A phenylalanine on a β-strand is the most distinctive residue of this site on the ribonuclease P protein component of Mesoplasma florum. The site also takes in neighbouring strands and helical stretches rich in polar and charged side chains. The binder is an antibody Fv with a heavy chain (HC) and a light chain (LC). All structures and binding effects here are model predictions, not experimental findings.

Target: MKNKKIIKKNFEFQEIISKQEFHRNSAFVIYYSKNDKGYFRYGISVGKKLGNAVTRNKIKRQIRMMIQDQIKILPEFSYDIVIIARNRMMQNSFDQNQKELNKLVVRFLK

Starting design: VH: QVQLVQSGAEVKKPGASVKVSCKAFGYTFIDYILHWVRQAPGQGLEWVGWILPGSGRTNYAQKFQGRVTMTRDTSISTAYMELSRLRSDDTAVYYCARLAVDHIEDSIWGQGTMVTVSS VL: DIQMTQSPSSVSASVGDRVTIACRASESIDFFLNWYQQRPGKAPQLLIYAATSLYSGVPSRFSGSGSGTDFTLTINSLQPEDFATYYCQQFYSKNHTFGGGTKLEIK

The predicted pose of the binder on its target:
């Protein structure tokens, strides 16, 4: 089952990143671009330097869990975002990372 | 395994144009932004611009706006940089590269193409 | 364009020395800064990305620090292979400008 809210294709990530519009803190960078779809989309990028495939998939699952409630309340926003995990997030607890991620995501609630 | 292979050295006269090619191997060409960076003899690195191979969108350094054109042919995984109205101070090695951005891409550089502009 | 200023333009040092190289941005670039090493006749190679993160395969004697406008590359206990030119590069803006370079020479 295809989830229309998830961005998977790397060339779409690069289009969003190339706009150089972002919010950032010690744990994450969120690149963003307006879309015409009438709903919010997100992609998650975890670089190979953060670990092997098993580790990277675990990090992606954690990030999805961190923002799932915020995603549900964004039906009227027309933004594409790419969430990039920074190396510093590996040193934080889940709760610390969730706080840091939510600080960035709330910028899209208005 | 992943590599960028550039066309050979060029010698040009002032006022001419040059077109340098960059062929990608071992990765999905349209998935990564491609940069062009030049280096005059004995000088530092100078960013020229980038192309998104998927869409063809480009961004050029102000210094080169109006003189540089970046294109690609996705069917052969090849990018091109054309520089027109050449001057002697355009003499440089021209690199294509994937540059690192927060763990999204590895840093991969072509071998460079020497462009010499002399009368 | 964001201007990147490196200092010194060159430095002479001996094997075993500790060397620091500075890079200053004309405006805040947060942590969006890379460091490259270039040996004569070779393409640049990434050392440090995002100001402080060591690239895969780079020896631990290399380290990066700083944020905002002021950044430092440190090489502890220089080795013969470290004599090269070093560049910083910002990726904060669409225009990815490089610093002027610092040539590290053997004394």
């Amino acid at each position: 089952m295809k989830n229309k809210k998830i961005i998977k294709k790397n060339f779409e990530f690069q289009e969003i990143i190339s706009k150089q519009e972002f919010h950032r803190n010690s744990a994450f960078v969120i690149y963003y671009s307006k879309n015409d779809k009438g709903y919010f989309r997100y992609g998650i990028s975890v670089g190979k330097k953060l670990g092997n495939a098993v580790t990277r998939n675990k990090i992606k699952r954690q990030i999805r869990m961190m923002i799932q409630d915020q995603i549900k309340i964004l039906p009227e926003f027309s933004y594409d975002i790419v969430i990039i995990a920074r190396n510093r997030m590996m040193q934080n607890s889940f709760d610390q990372n969730q706080k840091e991620l939510n600080k960035l995501v709330v910028r899209f609630l208005k | 395994q992943v590599q960028l292979v550039q066309s050979g050295a060029e010698v040009k006269k002032p006022g001419a144009s040059v077109k340098v090619s960059c062929k990608a191997f071992g990765y999905t060409f349209i998935d990564y932004i491609l940069h062009w960076v030049r280096q005059a003899p004995g000088q530092g690195l100078e960013w020229v611009g980038w192309i998104l191979p998927g869409s063809g969108r480009t961004n050029y350094a102000q210094k080169f706006q109006g003189r540089v054109t970046m294109t690609r042919d996705t069917s052969i995984s090849t990018a091109y940089m054309e520089l027109s109205r050449l001057r002697s101070d355009d003499t440089a090695v021209y690199y294509c590269a994937r540059l690192a951005v927060d763990h999204i891409e590895d840093s991969i550089w072509g071998q460079g193409t020497m462009v010499t502009v002399s009368s | 364009d964001i201007q990147m200023t490196q200092s010194p333009s060159s430095v002479s040092a001996s094997v075993g020395d500790r060397v620091t190289i500075a890079c200053r941005a004309s405006e805040s670039i947060d942590f969006f800064l890379n460091w490259y090493q270039q040996r004569p006749g070779k393409a640049p190679q990434l050392l440090i990305y995002a100001a402080t993160s060591l690239y895969s395969g780079v020896p631990s004697r290399f380290s990066g620090s700083g944020s905002g406008t002021d950044f430092t590359l440190t090489i502890n206990s220089l080795q013969p292979e470290d004599f090269a030119t070093y560049y910083c590069q910002q990726f904060y803006s669409k225009n990815h400008t490089f610093g002027g370079g610092t040539k590290l020479e053997i004394k």

Numbering runs sequentially along each chain, and residues without an HC or LC label belong to the target. Each variant is built on the parent, the best design so far.

Versus the parent, the variant with HC L52S, H103Y and I104P plus LC F31L is predicted to bind far worse. In the parent, HC Leu52 lies against helix residues Gln14, Glu15 and Ser18, LC Phe31 covers Arg24, Val29 and Arg86, and HC His103 and HC Ile104 only graze the target. The variant has no reliable placement, so its contacts cannot be read. Proline may distort CDR-H3, but no substitution is isolated.

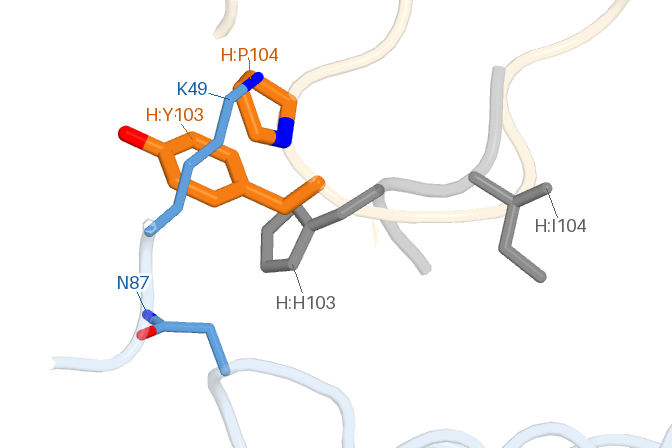
HC H103Y and I104P with target Lys49 and Asn87, the parent overlaid on the variant's pose, with old side chains gray, new ones orange and target residues blue. Each close-up shows one of several predicted models, with close polar atoms joined by dashes; the description keeps to bonds found in a majority of the models.

If HC W50N goes ahead, the parent is expected to be roughly matched as a binder. The tryptophan rests on Ser18, whereas asparagine makes no lasting contact. New interactions elsewhere, including HC Ile33 against Gln14 and a hydrogen bond from HC Asp31 to the Phe11 backbone, may compensate. The parent stays.

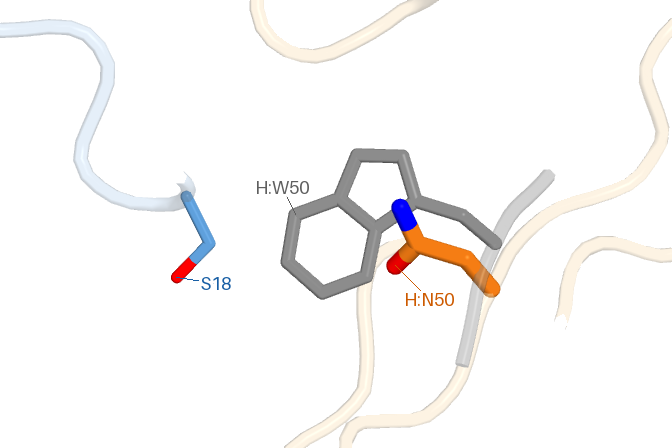
HC W50N with target Ser18.

For the binder carrying HC F29L and H103Q plus LC F31S and Y55E, modelled association is disfavored relative to the parent. HC position 29 stays off the target, and HC Gln103 brushes more residues than histidine without engaging any firmly. LC Ser31 trades aromatic packing for a hydrogen bond to Arg86, while LC Glu55 replaces packing against Lys49 with a salt bridge. These polar contacts may not repay the lost rings, though the effects cannot be separated.

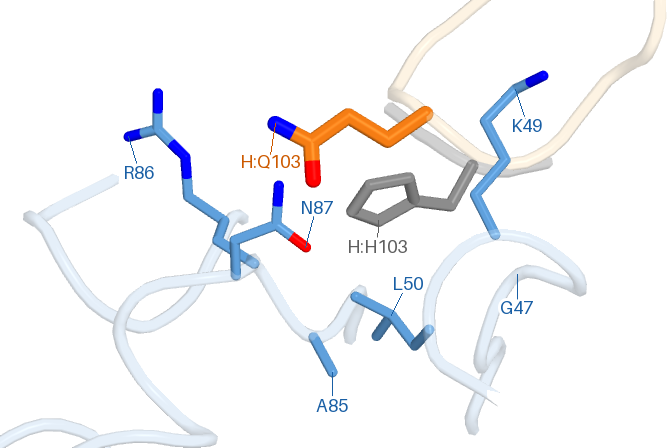
HC H103Q with target Gly47, Lys49, Leu50, Ala85, Arg86 and Asn87.

After HC D31Q, S55N and E105N plus LC Y92V, the binder shows a large predicted loss in affinity. The original HC side chains sit at positions that hydrogen-bond to Asn10, Glu15 and Gln14, respectively, and LC Tyr92 leans on Phe22. No dependable complex emerges, perhaps because helix and strand contacts are disturbed together.

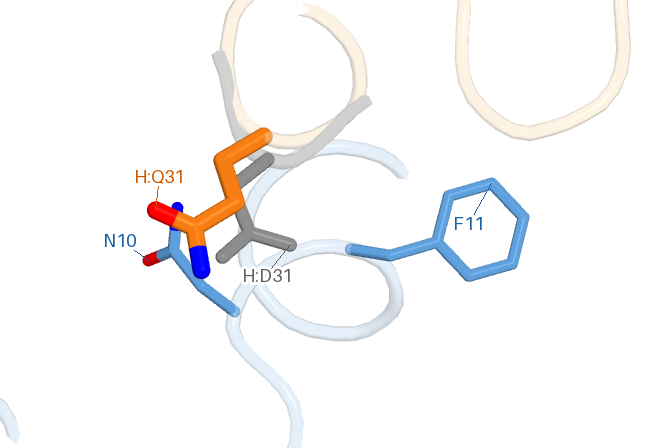
HC D31Q with target Asn10 and Phe11.

In this model, HC R57D and I104Y with LC D30Q and S93L appear to leave the binder far worse at binding. In the parent, HC Arg57 forms a salt bridge with Glu15 and a hydrogen bond to Ser18, and LC Asp30 pairs with Arg24. The other two positions touch only lightly. The variant's pose is uncertain, but placing an acid near Glu15 while neutralizing the partner of Arg24 is plausibly costly.

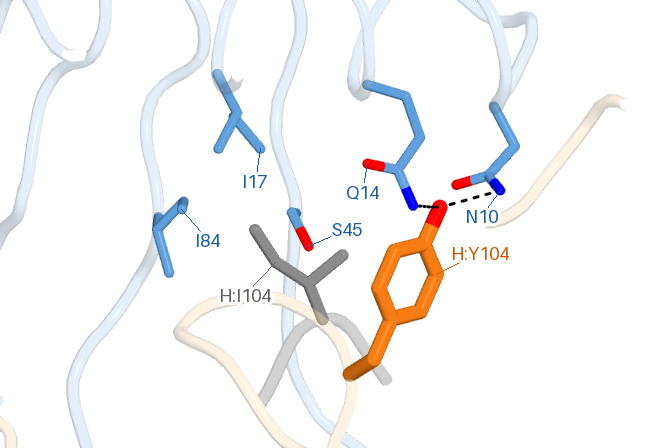
HC I104Y with target Asn10, Gln14, Ile17, Ser45 and Ile84.

Against the parent, the HC D102L variant wins narrowly on predicted affinity. Aspartate at this CDR-H3 position hardly reaches strand residues Val29 and Ile84, while leucine settles against both. A nonpolar side chain probably suits this patch better than a carboxylate, which is costly to strip of water. HC Ile30 also gains contact with Phe11, though LC Phe31 loses its packing with Arg24 and Val29. This variant becomes the parent.

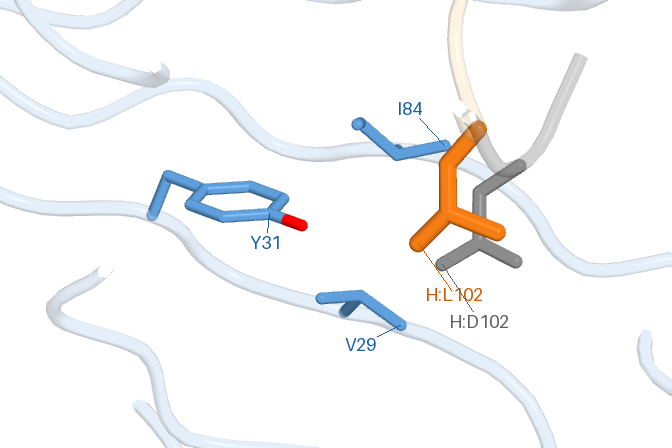
HC D102L with target Val29, Tyr31 and Ile84.

Versus the new parent, the combination of HC I33N, L52N and E105W with LC D30Y is computed to bind far worse. Beforehand, HC Ile33 skims the helix that HC Leu52 rests on, HC Glu105 meets Gly47 and hydrogen-bonds to the Lys48 backbone, and LC Asp30 pairs with Arg24. Afterwards, the binder cannot be placed with confidence. Losing two acids that face a basic target may contribute.

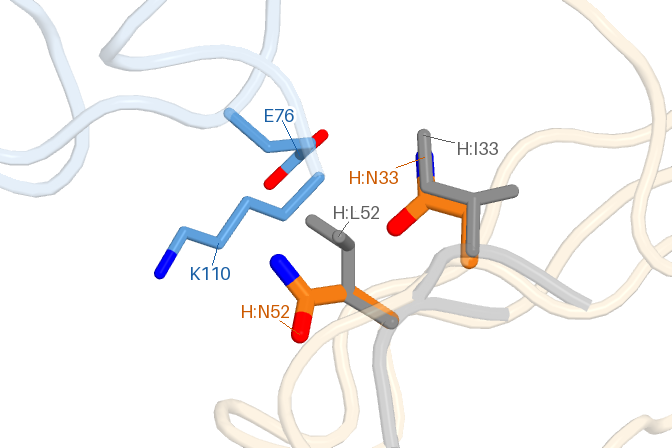
HC L52N and I33N with target Glu76 and Lys110, the parent overlaid on the variant's pose.

If HC Y32N is made, the variant is predicted to be about the parent's equal. Tyrosine and asparagine both just reach Gln14, so the ring seems to add little at this CDR-H1 position. Elsewhere, HC Glu105 gains a salt bridge with Lys49 and HC Ile30 leaves Phe11. The substitution is not kept.

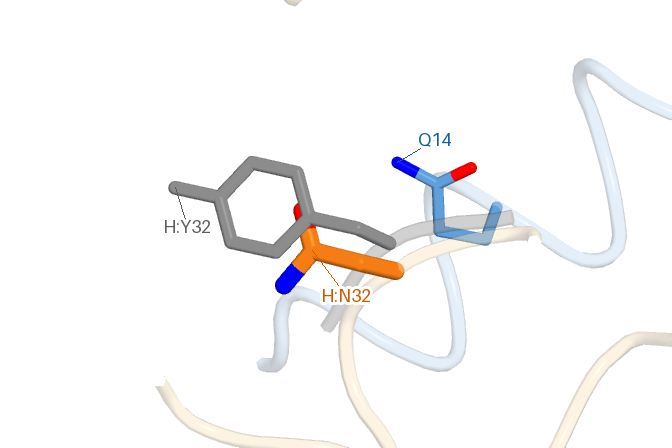
HC Y32N with target Gln14.

For the binder carrying HC H103S, computed association is on par with the parent. Histidine lies against Ile17, and the smaller serine hydrogen-bonds to Gln14 instead. HC Ile104 gains packing with Gln14, while HC Ile30 loses Phe11 and HC Leu52 loses Ser18. The exchanges appear to cancel, and histidine stays.

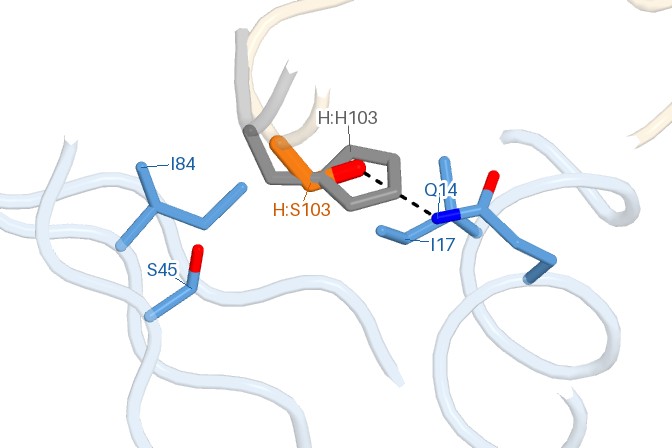
HC H103S with target Gln14, Ile17, Ser45 and Ile84.

After HC V101D, the binder shows a large gain in predicted affinity. Valine has no persistent target contact, and aspartate only skirts Gln14 and Ile17, so direct contacts do not explain the size of the effect. HC His103 and HC Asp31 both gain hydrogen bonds to Asn10, which suggests that the aspartate may help arrange CDR-H3 against the helix. The substitution is carried forward.

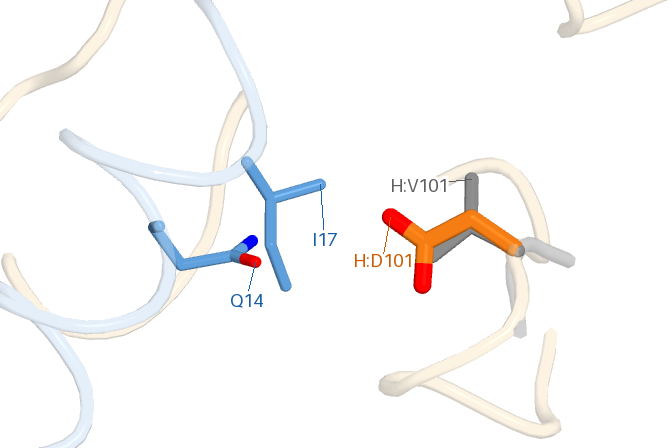
HC V101D with target Gln14 and Ile17.

In this model, HC I33V, G54Y and I104T with LC S93T appear to leave the binder no better or worse at binding. HC Val33 engages Gln14 more closely, HC Tyr54 reaches Phe11 where glycine had no stable contact, and HC Thr104 turns packing against Gln14 into a hydrogen bond. LC Thr93 loses the backbone hydrogen bond that serine made with Gln20. The added contacts bring no clear net benefit, and the parent stays.

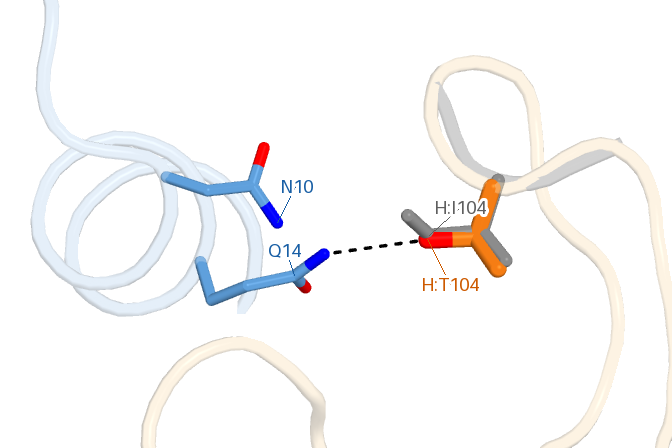
HC I104T with target Asn10 and Gln14.

Against the parent, the variant with HC G54Y and I104T plus LC F31S and S93T wins slightly on modelled affinity. The three substitutions shared with the previous variant change their contacts in the same way. LC Ser31 keeps only a faint touch on Arg86, where phenylalanine had packed, and neighbouring LC Asp30 gains a salt bridge to that arginine. Removing the ring may make room for the ion pair. However, LC F31S also appears in an earlier losing combination, and this variant omits HC I33V, so serine cannot take sole credit. All four substitutions enter the parent.

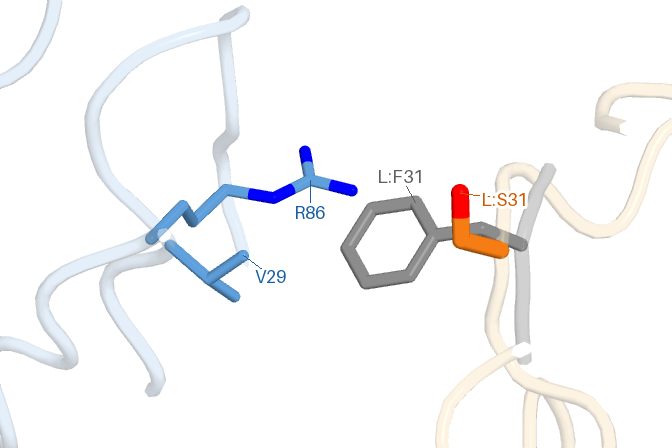
LC F31S with target Val29 and Arg86.

Versus this parent, LC Y49F is predicted to bind about equally well. Either ring at this framework position lies along Lys49, so the hydroxyl seems dispensable. Nearby, HC Glu105 swaps its hydrogen bond to the Lys49 backbone for a salt bridge and loses packing with Lys48. Tyrosine is retained.

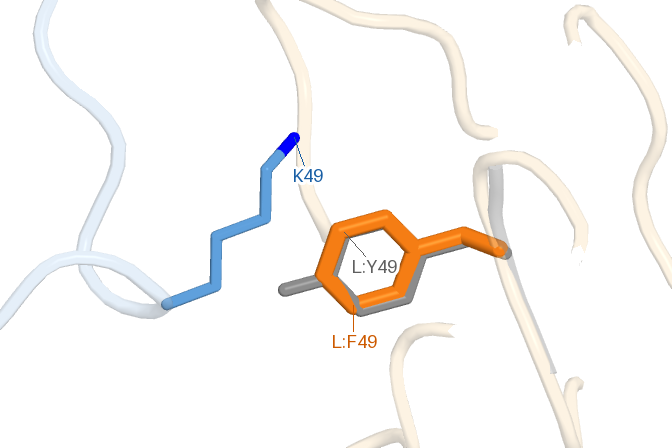
LC Y49F with target Lys49.

If HC L52V goes ahead, the parent is expected to be more or less matched. Leucine in CDR-H2 spans Gln14, Glu15 and Ser18, while the shorter valine merely grazes the latter two. HC Ile33 takes up packing against Gln14 and Ser18, which may cover the loss. Leucine stays.

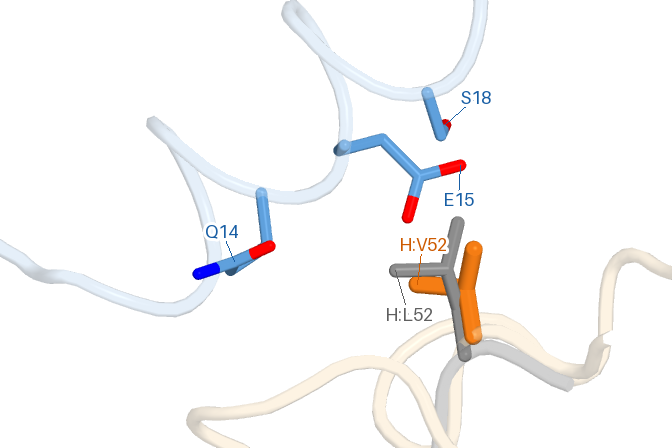
HC L52V with target Gln14, Glu15 and Ser18.

The best design overall carries HC G54Y, V101D, D102L and I104T with LC F31S and S93T. Its interface is modelled with confidence, and it is predicted to bind far better than the start.

Final design: VH: QVQLVQSGAEVKKPGASVKVSCKAFGYTFIDYILHWVRQAPGQGLEWVGWILPYSGRTNYAQKFQGRVTMTRDTSISTAYMELSRLRSDDTAVYYCARLADLHTEDSIWGQGTMVTVSS VL: DIQMTQSPSSVSASVGDRVTIACRASESIDSFLNWYQQRPGKAPQLLIYAATSLYSGVPSRFSGSGSGTDFTLTINSLQPEDFATYYCQQFYTKNHTFGGGTKLEIK

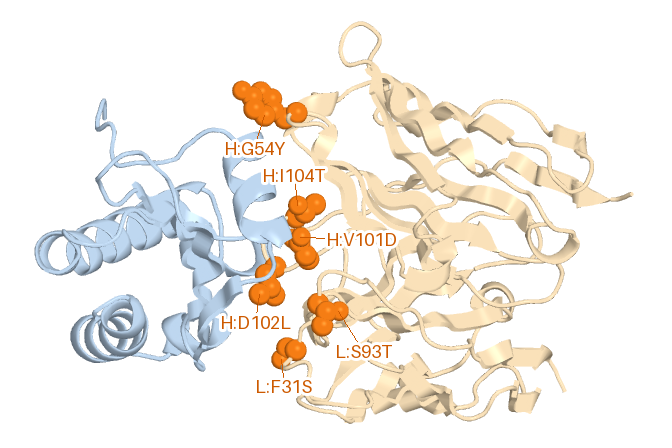
The whole final complex, with the target pale blue, the binder pale orange and side chains that differ from the start as orange spheres.

The predictions favor a CDR-H3 with aspartate at HC 101, the largest single gain despite little direct contact, and nonpolar leucine at HC 102 against Val29 and Ile84. Along the helix, the favored design mixes packing with polar partners: HC Ile30 and HC Tyr54 meet Phe11, HC Asp31 and HC His103 bond to Asn10, HC Thr104 bonds to Gln14, and HC Ser55 and HC Arg57 hold Glu15. Aromatic LC Phe32 and LC Tyr92 cover Phe22. The basic residues are met by acids, LC Asp30 at Arg24 and Arg86 and HC Glu105 at the Lys48 and Lys49 backbone, and by a ring at LC 49. Many of these preferences rest on modelled contacts rather than isolated substitutions.

Smaller side chains are tolerated one at a time at HC 32, 50, 52 and 103. The predictions disfavor combinations that remove or reverse the charges at HC 57, HC 105 or LC 30, or that strip packing from several parts of the site at once.